# Nanobody design against a viral thymidine kinase

## The starting design

The target was a thymidine kinase from a viral metagenome, possibly a single domain of it. Every structure and binding effect described here comes from prediction, not measurement.

Target sequence: MLSLTLGCMFSGKTTALIQNKVEGVHMILDYDTSDATSYSISLLHSHDGDMVHCIKTKALMSIDISTADIISINEAQFFPDLVSFVQDALKQRKRVYVYGLDGDFQQKPFGDILSLIPFADSYTKLYARCVCGARAPFSKRTSTNTLQYAPHDTYRPSCRDCLTHV

Starting nanobody: QVQLQESGGGLVQSGGSLRLSCAASRNISRLIAMGWYRQAPGNQRELVASIGKRGRILYVDSVKGRFTISRDIAENTVYLQMNSLNPEDTAVYYCKGVESREYYLEPYWGKGTQVTVSS

Backbone model:
Amino acid sequence: MLSLTLGCMFSGKTTALIQNKVEGVHMILDYDTSDATSYSISLLHSHDGDMVHCIKTKALMSIDISTADIISINEAQFFPDLVSFVQDALKQRKRVYVYGLDGDFQQKPFGDILSLIPFADSYTKLYARCVCGARAPFSKRTSTNTLQYAPHDTYRPSCRDCLTHV
Amino acid sequence: QVQLQESGGGLVQSGGSLRLSCAASRNISRLIAMGWYRQAPGNQRELVASIGKRGRILYVDSVKGRFTISRDIAENTVYLQMNSLNPEDTAVYYCKGVESREYYLEPYWGKGTQVTVSS
């Protein structure tokens, strides 16, 4: 089973991950944006103060999943080994939940997460709320930085109209 | 901005106890979580315990039953009671706070306090 939850920043993806009630051994994998060189046991926090144990890692294939029944992957757009890992986990009959950005701040595909859609059992796109009050499906970068990978940059959710207007 | 200051570290014999304190410069009820991490020489910093703003507590397995995290909102302080210490608990212990900002989560770290457990 493969389920995808996509959406812009602040669309509620992390809350949806934490609130996903599952039975079995649930392993939660989160992309490590720090300078760490190996995986670690840590916490994934939601904005409303929920938290769960997670593994922070830069490489999914380095994680032994043999004891897990369910695998959730947060910030999946950042993992270069995403597709290989998901295919391997599905061959082992794991239930896989993938969470991440479908598009970058320029509305271009972000990493390999969209390539999972053709063999997902389901997928959903979440949206946030724009400052103007409309549905916000986009991540607007508020700085002038042009790099796609900028996890520590500044962002806000944006509707289409506010994306093109200052 | 939240400033965090640890205290209560030191040298203790195996089987002994220590109580760490983390004083925050702002009301800790505004933080969505506070917790303790530790780093032994040559290792990465690892989670020890965390307490959320709604009172949920999480421990790593290696300290369950020996360590107790608590908070005193009136004193803006989080504590780690460490019992039945062994030499493998020797590390620098760091306090962490997490604040939910409008569009991001902001982490704050203390400077750390050394805990040394002699055999």

Residues are numbered sequentially along each chain, not by an antibody scheme, and all substitutions are in the binder.

The nanobody sat across target strands joined by the His47–Gly49 loop. In CDR2, Ser50 and Leu58 lay against target Met51, whose backbone accepted a hydrogen bond from Arg56. CDR1's Ile32 rested on target Gly49. In CDR3, Val98, Ser100 and Leu105 gathered around target His45 and His47, while Tyr103 reached target Phe10, Arg156 and Pro157. Framework residues Gln44 and Leu47 met the target's Ser38–Leu43 stretch.

## The target's His47 loop and Met51 strand

Given Tyr59→Asn/Ser100→Gln, the binder was predicted to bind far worse. Ser100 had hydrogen-bonded to both the backbone and side chain of target His47, whereas Tyr59 only grazed target His53. The variant could not be placed reliably. Glutamine may be too long for serine's close-range bonds, but either substitution could have been responsible.

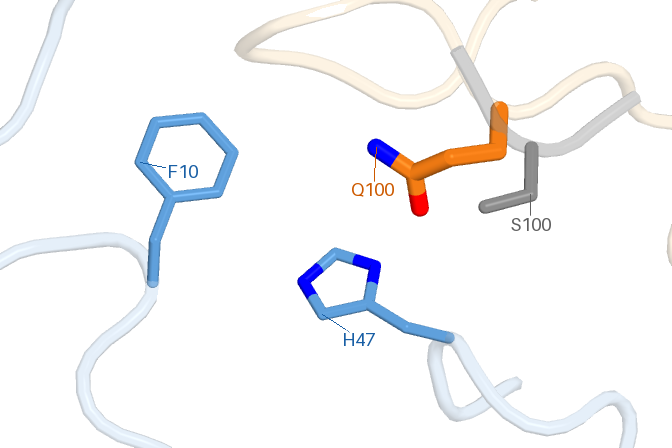
Ser100→Gln beside target Phe10 and His47, with the old side chain in gray, the new one in orange and target residues in blue. The close-ups each come from a single predicted structure, whose polar contacts are dashed; the text follows the consensus of the predictions, so the two can differ.

What Arg101→Lys/Leu105→Val did was sharply reduce predicted binding. Leu105 had lain against target His45 and His47, and Arg101 had only brushed the latter. No dependable complex emerged. The shorter valine may have failed to reach the histidines, although its effect was not isolated.

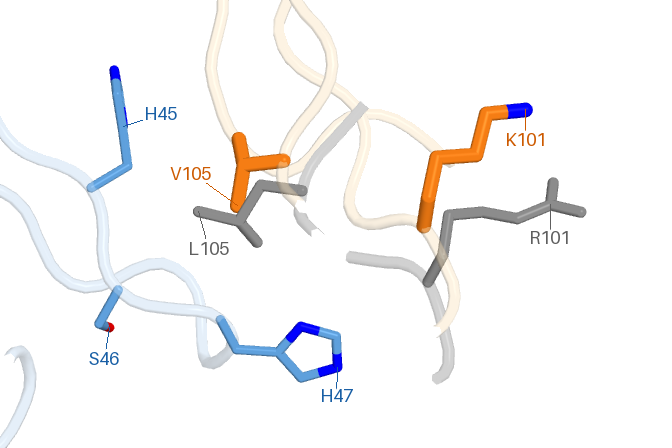
Leu105→Val/Arg101→Lys near target His45, Ser46 and His47.

Arg56→Asn improved predicted affinity. Arginine's hydrogen bond to the target Met51 backbone gave way to faint contact with target Gly49, Asp50 and Met51. These contacts do not explain the gain, but they suggest the bond was dispensable. This variant became the working design.

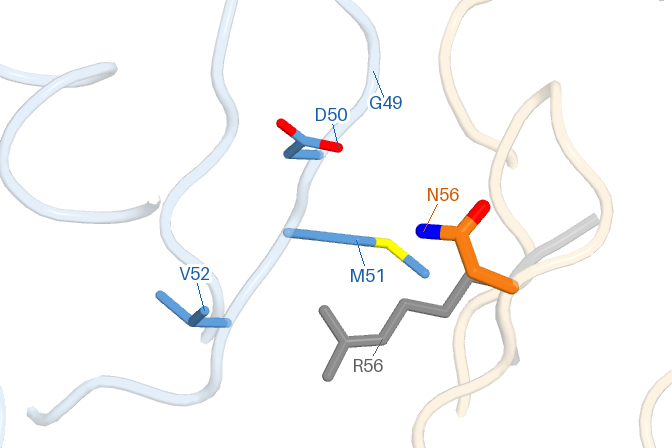
Arg56→Asn beside target Gly49 through Val52.

Ile32→Leu/Leu58→Asn was expected to weaken binding greatly. Ile32 had covered target Gly49, and Leu58 had nestled among target Leu43, Met51, Val52 and His53. The model found no convincing arrangement. A polar amide would plausibly suit that largely hydrophobic patch poorly, though the change at 32 may also have mattered.

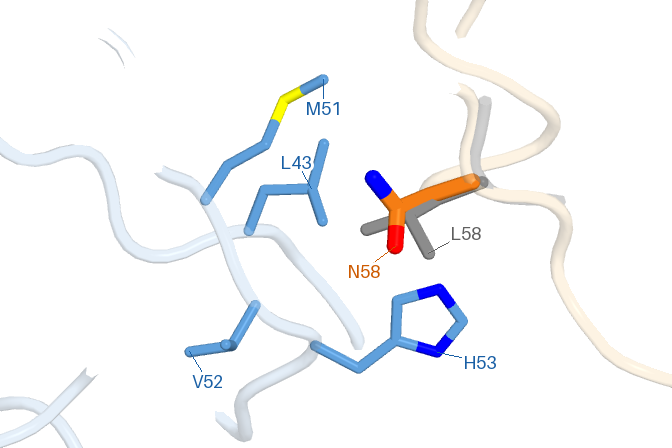
Leu58→Asn among target Leu43, Met51, Val52 and His53.

With Ile32→Leu/Gly52→Arg/Leu105→Phe, the binder seemed likely to bind much worse. The original residues had faced target Gly49, Met51 and the His45/His47 pair, respectively, with Gly52 making only slight contact. Docking became uncertain. Arginine and phenylalanine may have crowded the interface, but this variant also shared Ile32→Leu with the previous one, leaving the cause open.

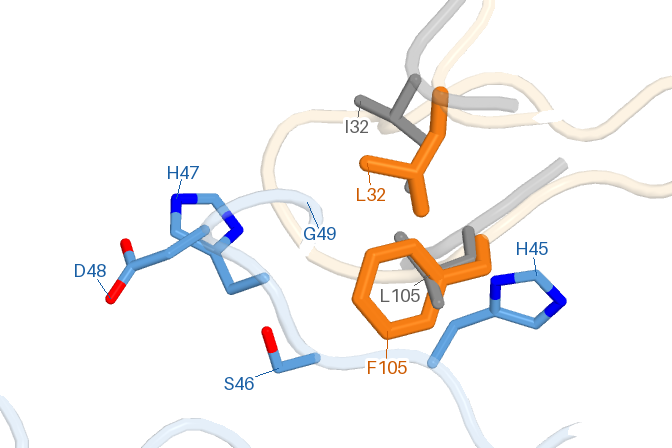
Leu105→Phe/Ile32→Leu along target His45 through Gly49.

## CDR2 and the edges of the interface

The effect of Tyr59→Arg was to reduce predicted binding. In the working design, Tyr59 hydrogen-bonded to target His53 through its own backbone, and arginine kept that bond. The contacts therefore offered no explanation, though a flexible, charged side chain may support this part of the binder less well than a ring.

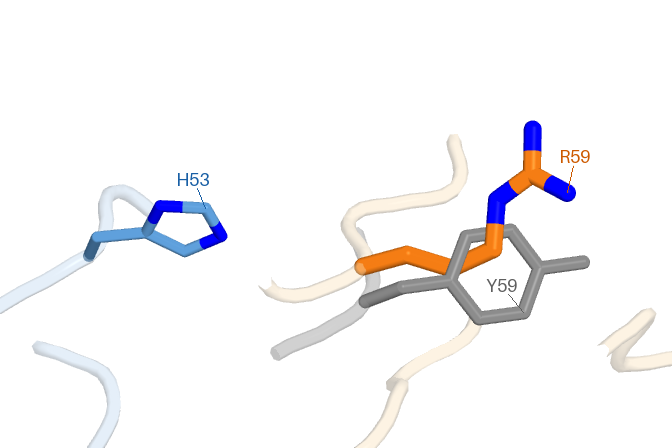
Tyr59→Arg near target His53.

Tyr104→Phe left predicted affinity about the same. Both rings merely skimmed target Phe10 and His47, so the hydroxyl appeared to contribute little. The working design kept tyrosine.

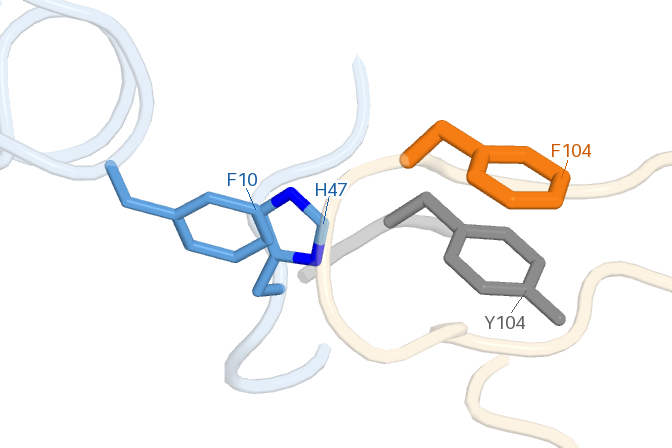
Tyr104→Phe near target Phe10 and His47.

The prediction for Arg54→Pro was much weaker binding. Arg54 had formed a salt bridge with target Asp50 and a hydrogen bond to the target Asp48 backbone. With proline, no binding position could be trusted. Proline offers neither charge nor a hydrogen-bond donor, and its rigid backbone may also have distorted CDR2.

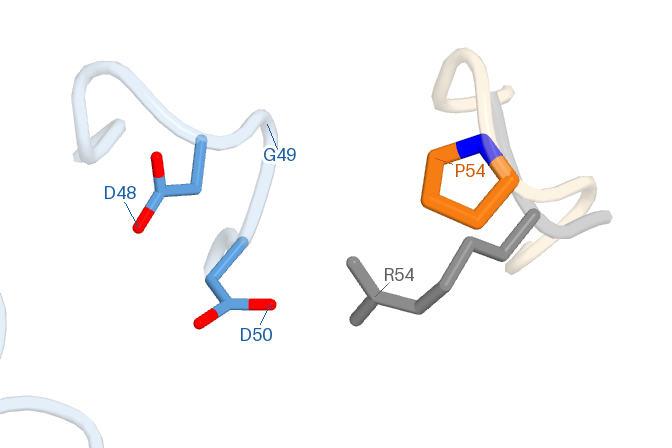
Arg54→Pro beside target Asp48, Gly49 and Asp50.

Given Tyr59→Phe, the binder was predicted to bind better. The backbone bond to target His53 persisted, and binder Gln44 gained a hydrogen bond to target Thr37. Any benefit from dropping the hydroxyl while keeping the ring was probably indirect. Phe59 was carried forward.

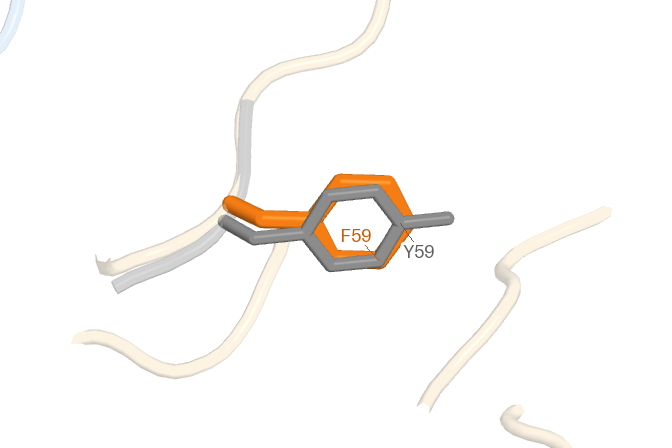
Tyr59→Phe, with no target residue close enough to be drawn.

Gly52→Asn essentially left modelled binding as it was. Where glycine had scarcely met target Met51, asparagine lay against it and hydrogen-bonded to the target Gly49 backbone. However, binder Asn56 lost the bond it had by then formed to that backbone, and binder Gln44 traded target Thr37 for Tyr39. Gains and losses may have cancelled, and Gly52 stayed.

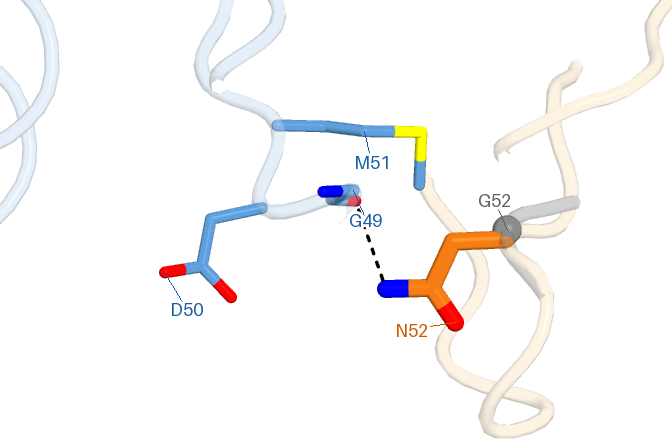
Gly52→Asn beside target Gly49, Asp50 and Met51.

## CDR1 and CDR3 around the target's histidines

Ile32→Gln/Ser100→Tyr/Tyr104→Phe greatly weakened predicted affinity. Ile32 had rested on target Gly49 and Ser100 had bonded to target His47, but this variant had no well-defined placement. Since Tyr104→Phe had been neutral alone, the likelier causes were the added polarity at 32, the added bulk at 100, or both.

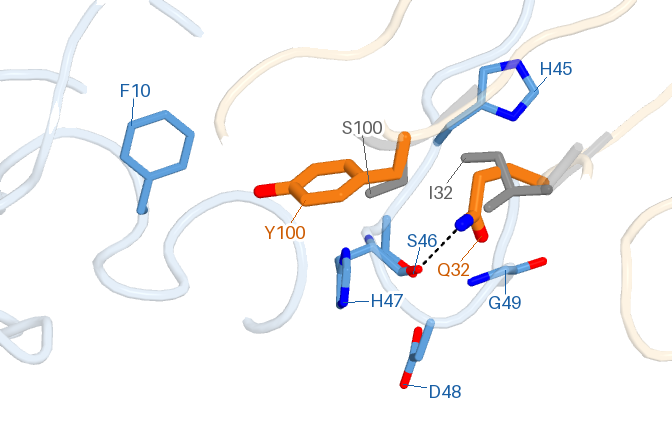
Ile32→Gln/Ser100→Tyr near target Phe10 and His45 through Gly49.

Ala33→Asp/Lys96→Pro was expected to weaken binding severely. Both original residues had lightly touched target His45, and Ala33 had also approached target Met51. The complex could not be modelled with confidence. A charge in a confined space could be costly, as could a proline at the base of CDR3.

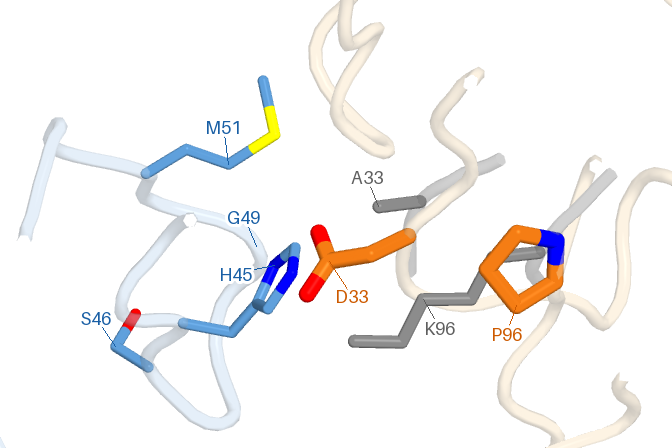
Ala33→Asp/Lys96→Pro laid onto the earlier design's pose, near target His45, Ser46, Gly49 and Met51.

With Ala33→Asn alone, the binder was predicted to bind far worse. Alanine's contact with target His45 and Met51 had been slight, yet replacing it left the binding mode unresolved. Together with the aspartate variant, this suggested that the site has little tolerance for a larger, polar side chain.

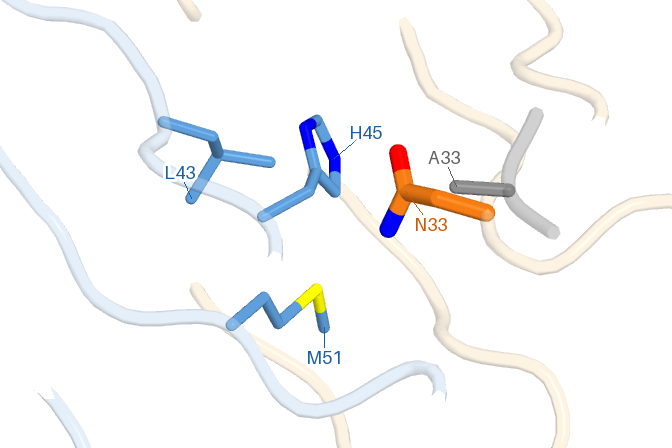
Ala33→Asn near target Leu43, His45 and Met51.

## The target's Asp50–Met51 segment and Phe10 patch

What Asn56→Lys/Tyr104→Phe did was boost predicted binding. Position 56 exchanged its bond to the target Gly49 backbone for a salt bridge with target Asp50, plus a backbone bond and side-chain contact with target Met51. Binder Arg54 gave up its own bridge to that aspartate. Phe104 remained peripheral and had been neutral earlier, making lysine the probable source of the gain. Both entered the working design.

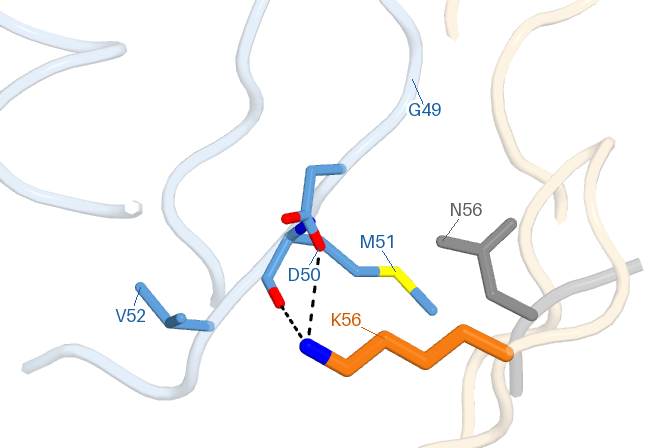
Asn56→Lys beside target Gly49 through Val52.

Ser50→Met/Gly52→Asn/Phe104→Gln improved computed affinity. Met50 kept serine's contact with target Met51 and extended to target Leu43, as suits a longer hydrophobic side chain. Asn52 again bonded to the target Gly49 backbone and lay against target Met51, now without Asn56 as a possible competitor. Gln104 added a glancing contact with target Asp153. No single substitution could be credited, and all three were kept.

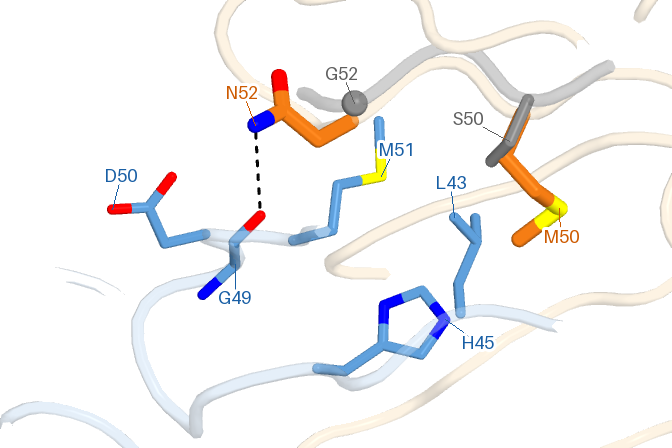
Ser50→Met/Gly52→Asn near target Leu43, His45, Gly49, Asp50 and Met51.

The expectation for Asn52→Thr/Tyr103→Met was much weaker binding. Threonine stayed against target Met51 but lost the bond to target Gly49. Methionine retained target Phe10 and Pro157 but missed Tyr155 and Arg156, which the broad tyrosine ring had covered. Binder Ser100 also lost part of its hold on target His47, and binder Tyr37 loosened from target Ser42. New bonds from binder Gln44 and Gln104 to the target backbone apparently did not compensate.

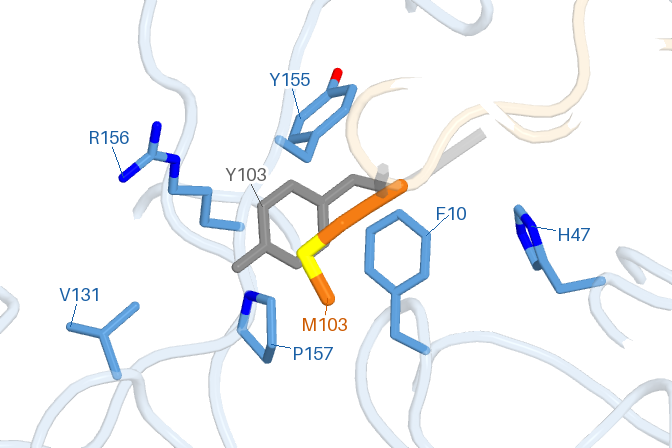
Tyr103→Met near target Phe10, Tyr155, Arg156 and Pro157.

Given Lys53→Arg/Lys56→Trp/Phe59→Asn, the binder was predicted to bind far worse. Tryptophan made only marginal contact with target Asp50 and Met51, forfeiting lysine's salt bridge and hydrogen bond. Arg53 stayed at the fringe near target His47 and Asp48, and Asn59 preserved the backbone bond to target His53. The lost charge at 56 and the lost ring at 59 were both plausible contributors.

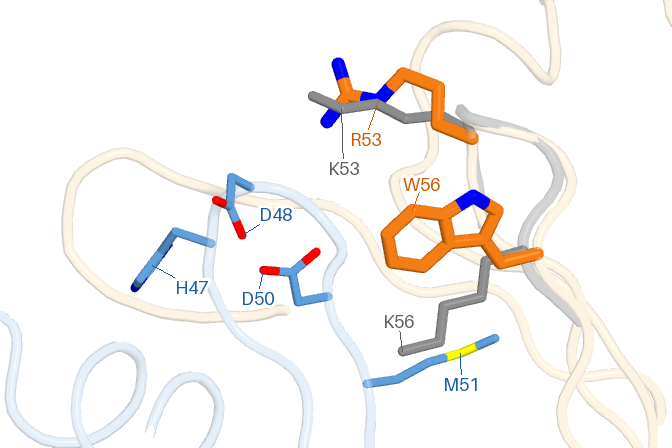
Lys56→Trp/Lys53→Arg near target His47, Asp48, Asp50 and Met51.

## The assembled interface

The best design overall carried Ser50→Met/Gly52→Asn/Arg56→Lys/Tyr59→Phe/Tyr104→Gln. It was predicted to bind far better than the start, with a confidently modelled interface.

Final nanobody: QVQLQESGGGLVQSGGSLRLSCAASRNISRLIAMGWYRQAPGNQRELVAMINKRGKILFVDSVKGRFTISRDIAENTVYLQMNSLNPEDTAVYYCKGVESREYQLEPYWGKGTQVTVSS

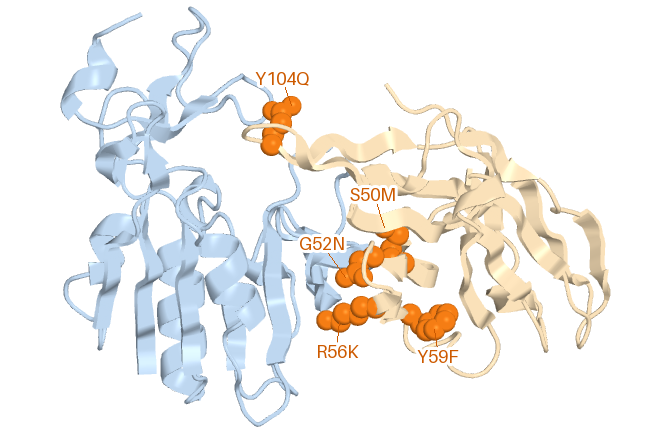
The final complex, with the target in pale blue, the binder in pale orange and side chains that differ from the start as orange spheres.

## What this target wants

The predictions favor a CDR2 that matches both the hydrophobic and acidic parts of the site. Binder Met50 and Leu58 cover target Leu43 and Met51, Lys56 pairs with target Asp50, and Arg54 and Asn52 bond to the backbone of target Asp48 and Gly49. At 59, they favor phenylalanine over tyrosine, and tyrosine over arginine.

They also favor keeping small, polar Ser100 at target His47, aliphatic Val98 and Leu105 at target His45, Ile32 over target Gly49, and aromatic Tyr103 across target Phe10 and Tyr155–Pro157. Val98 was never varied, and the others changed only in combinations, so these preferences are less certain. Binder framework residues Tyr37, Gln44 and Leu47 complete the interface along target Ala36–Leu43, while position 104 appears permissive.

The clearest substitutions to avoid are proline at 54 and a larger, polar residue at 33. Extra bulk at 100, a polar residue at 58 and tryptophan at 56 are also suspect, although each was tested only alongside other changes.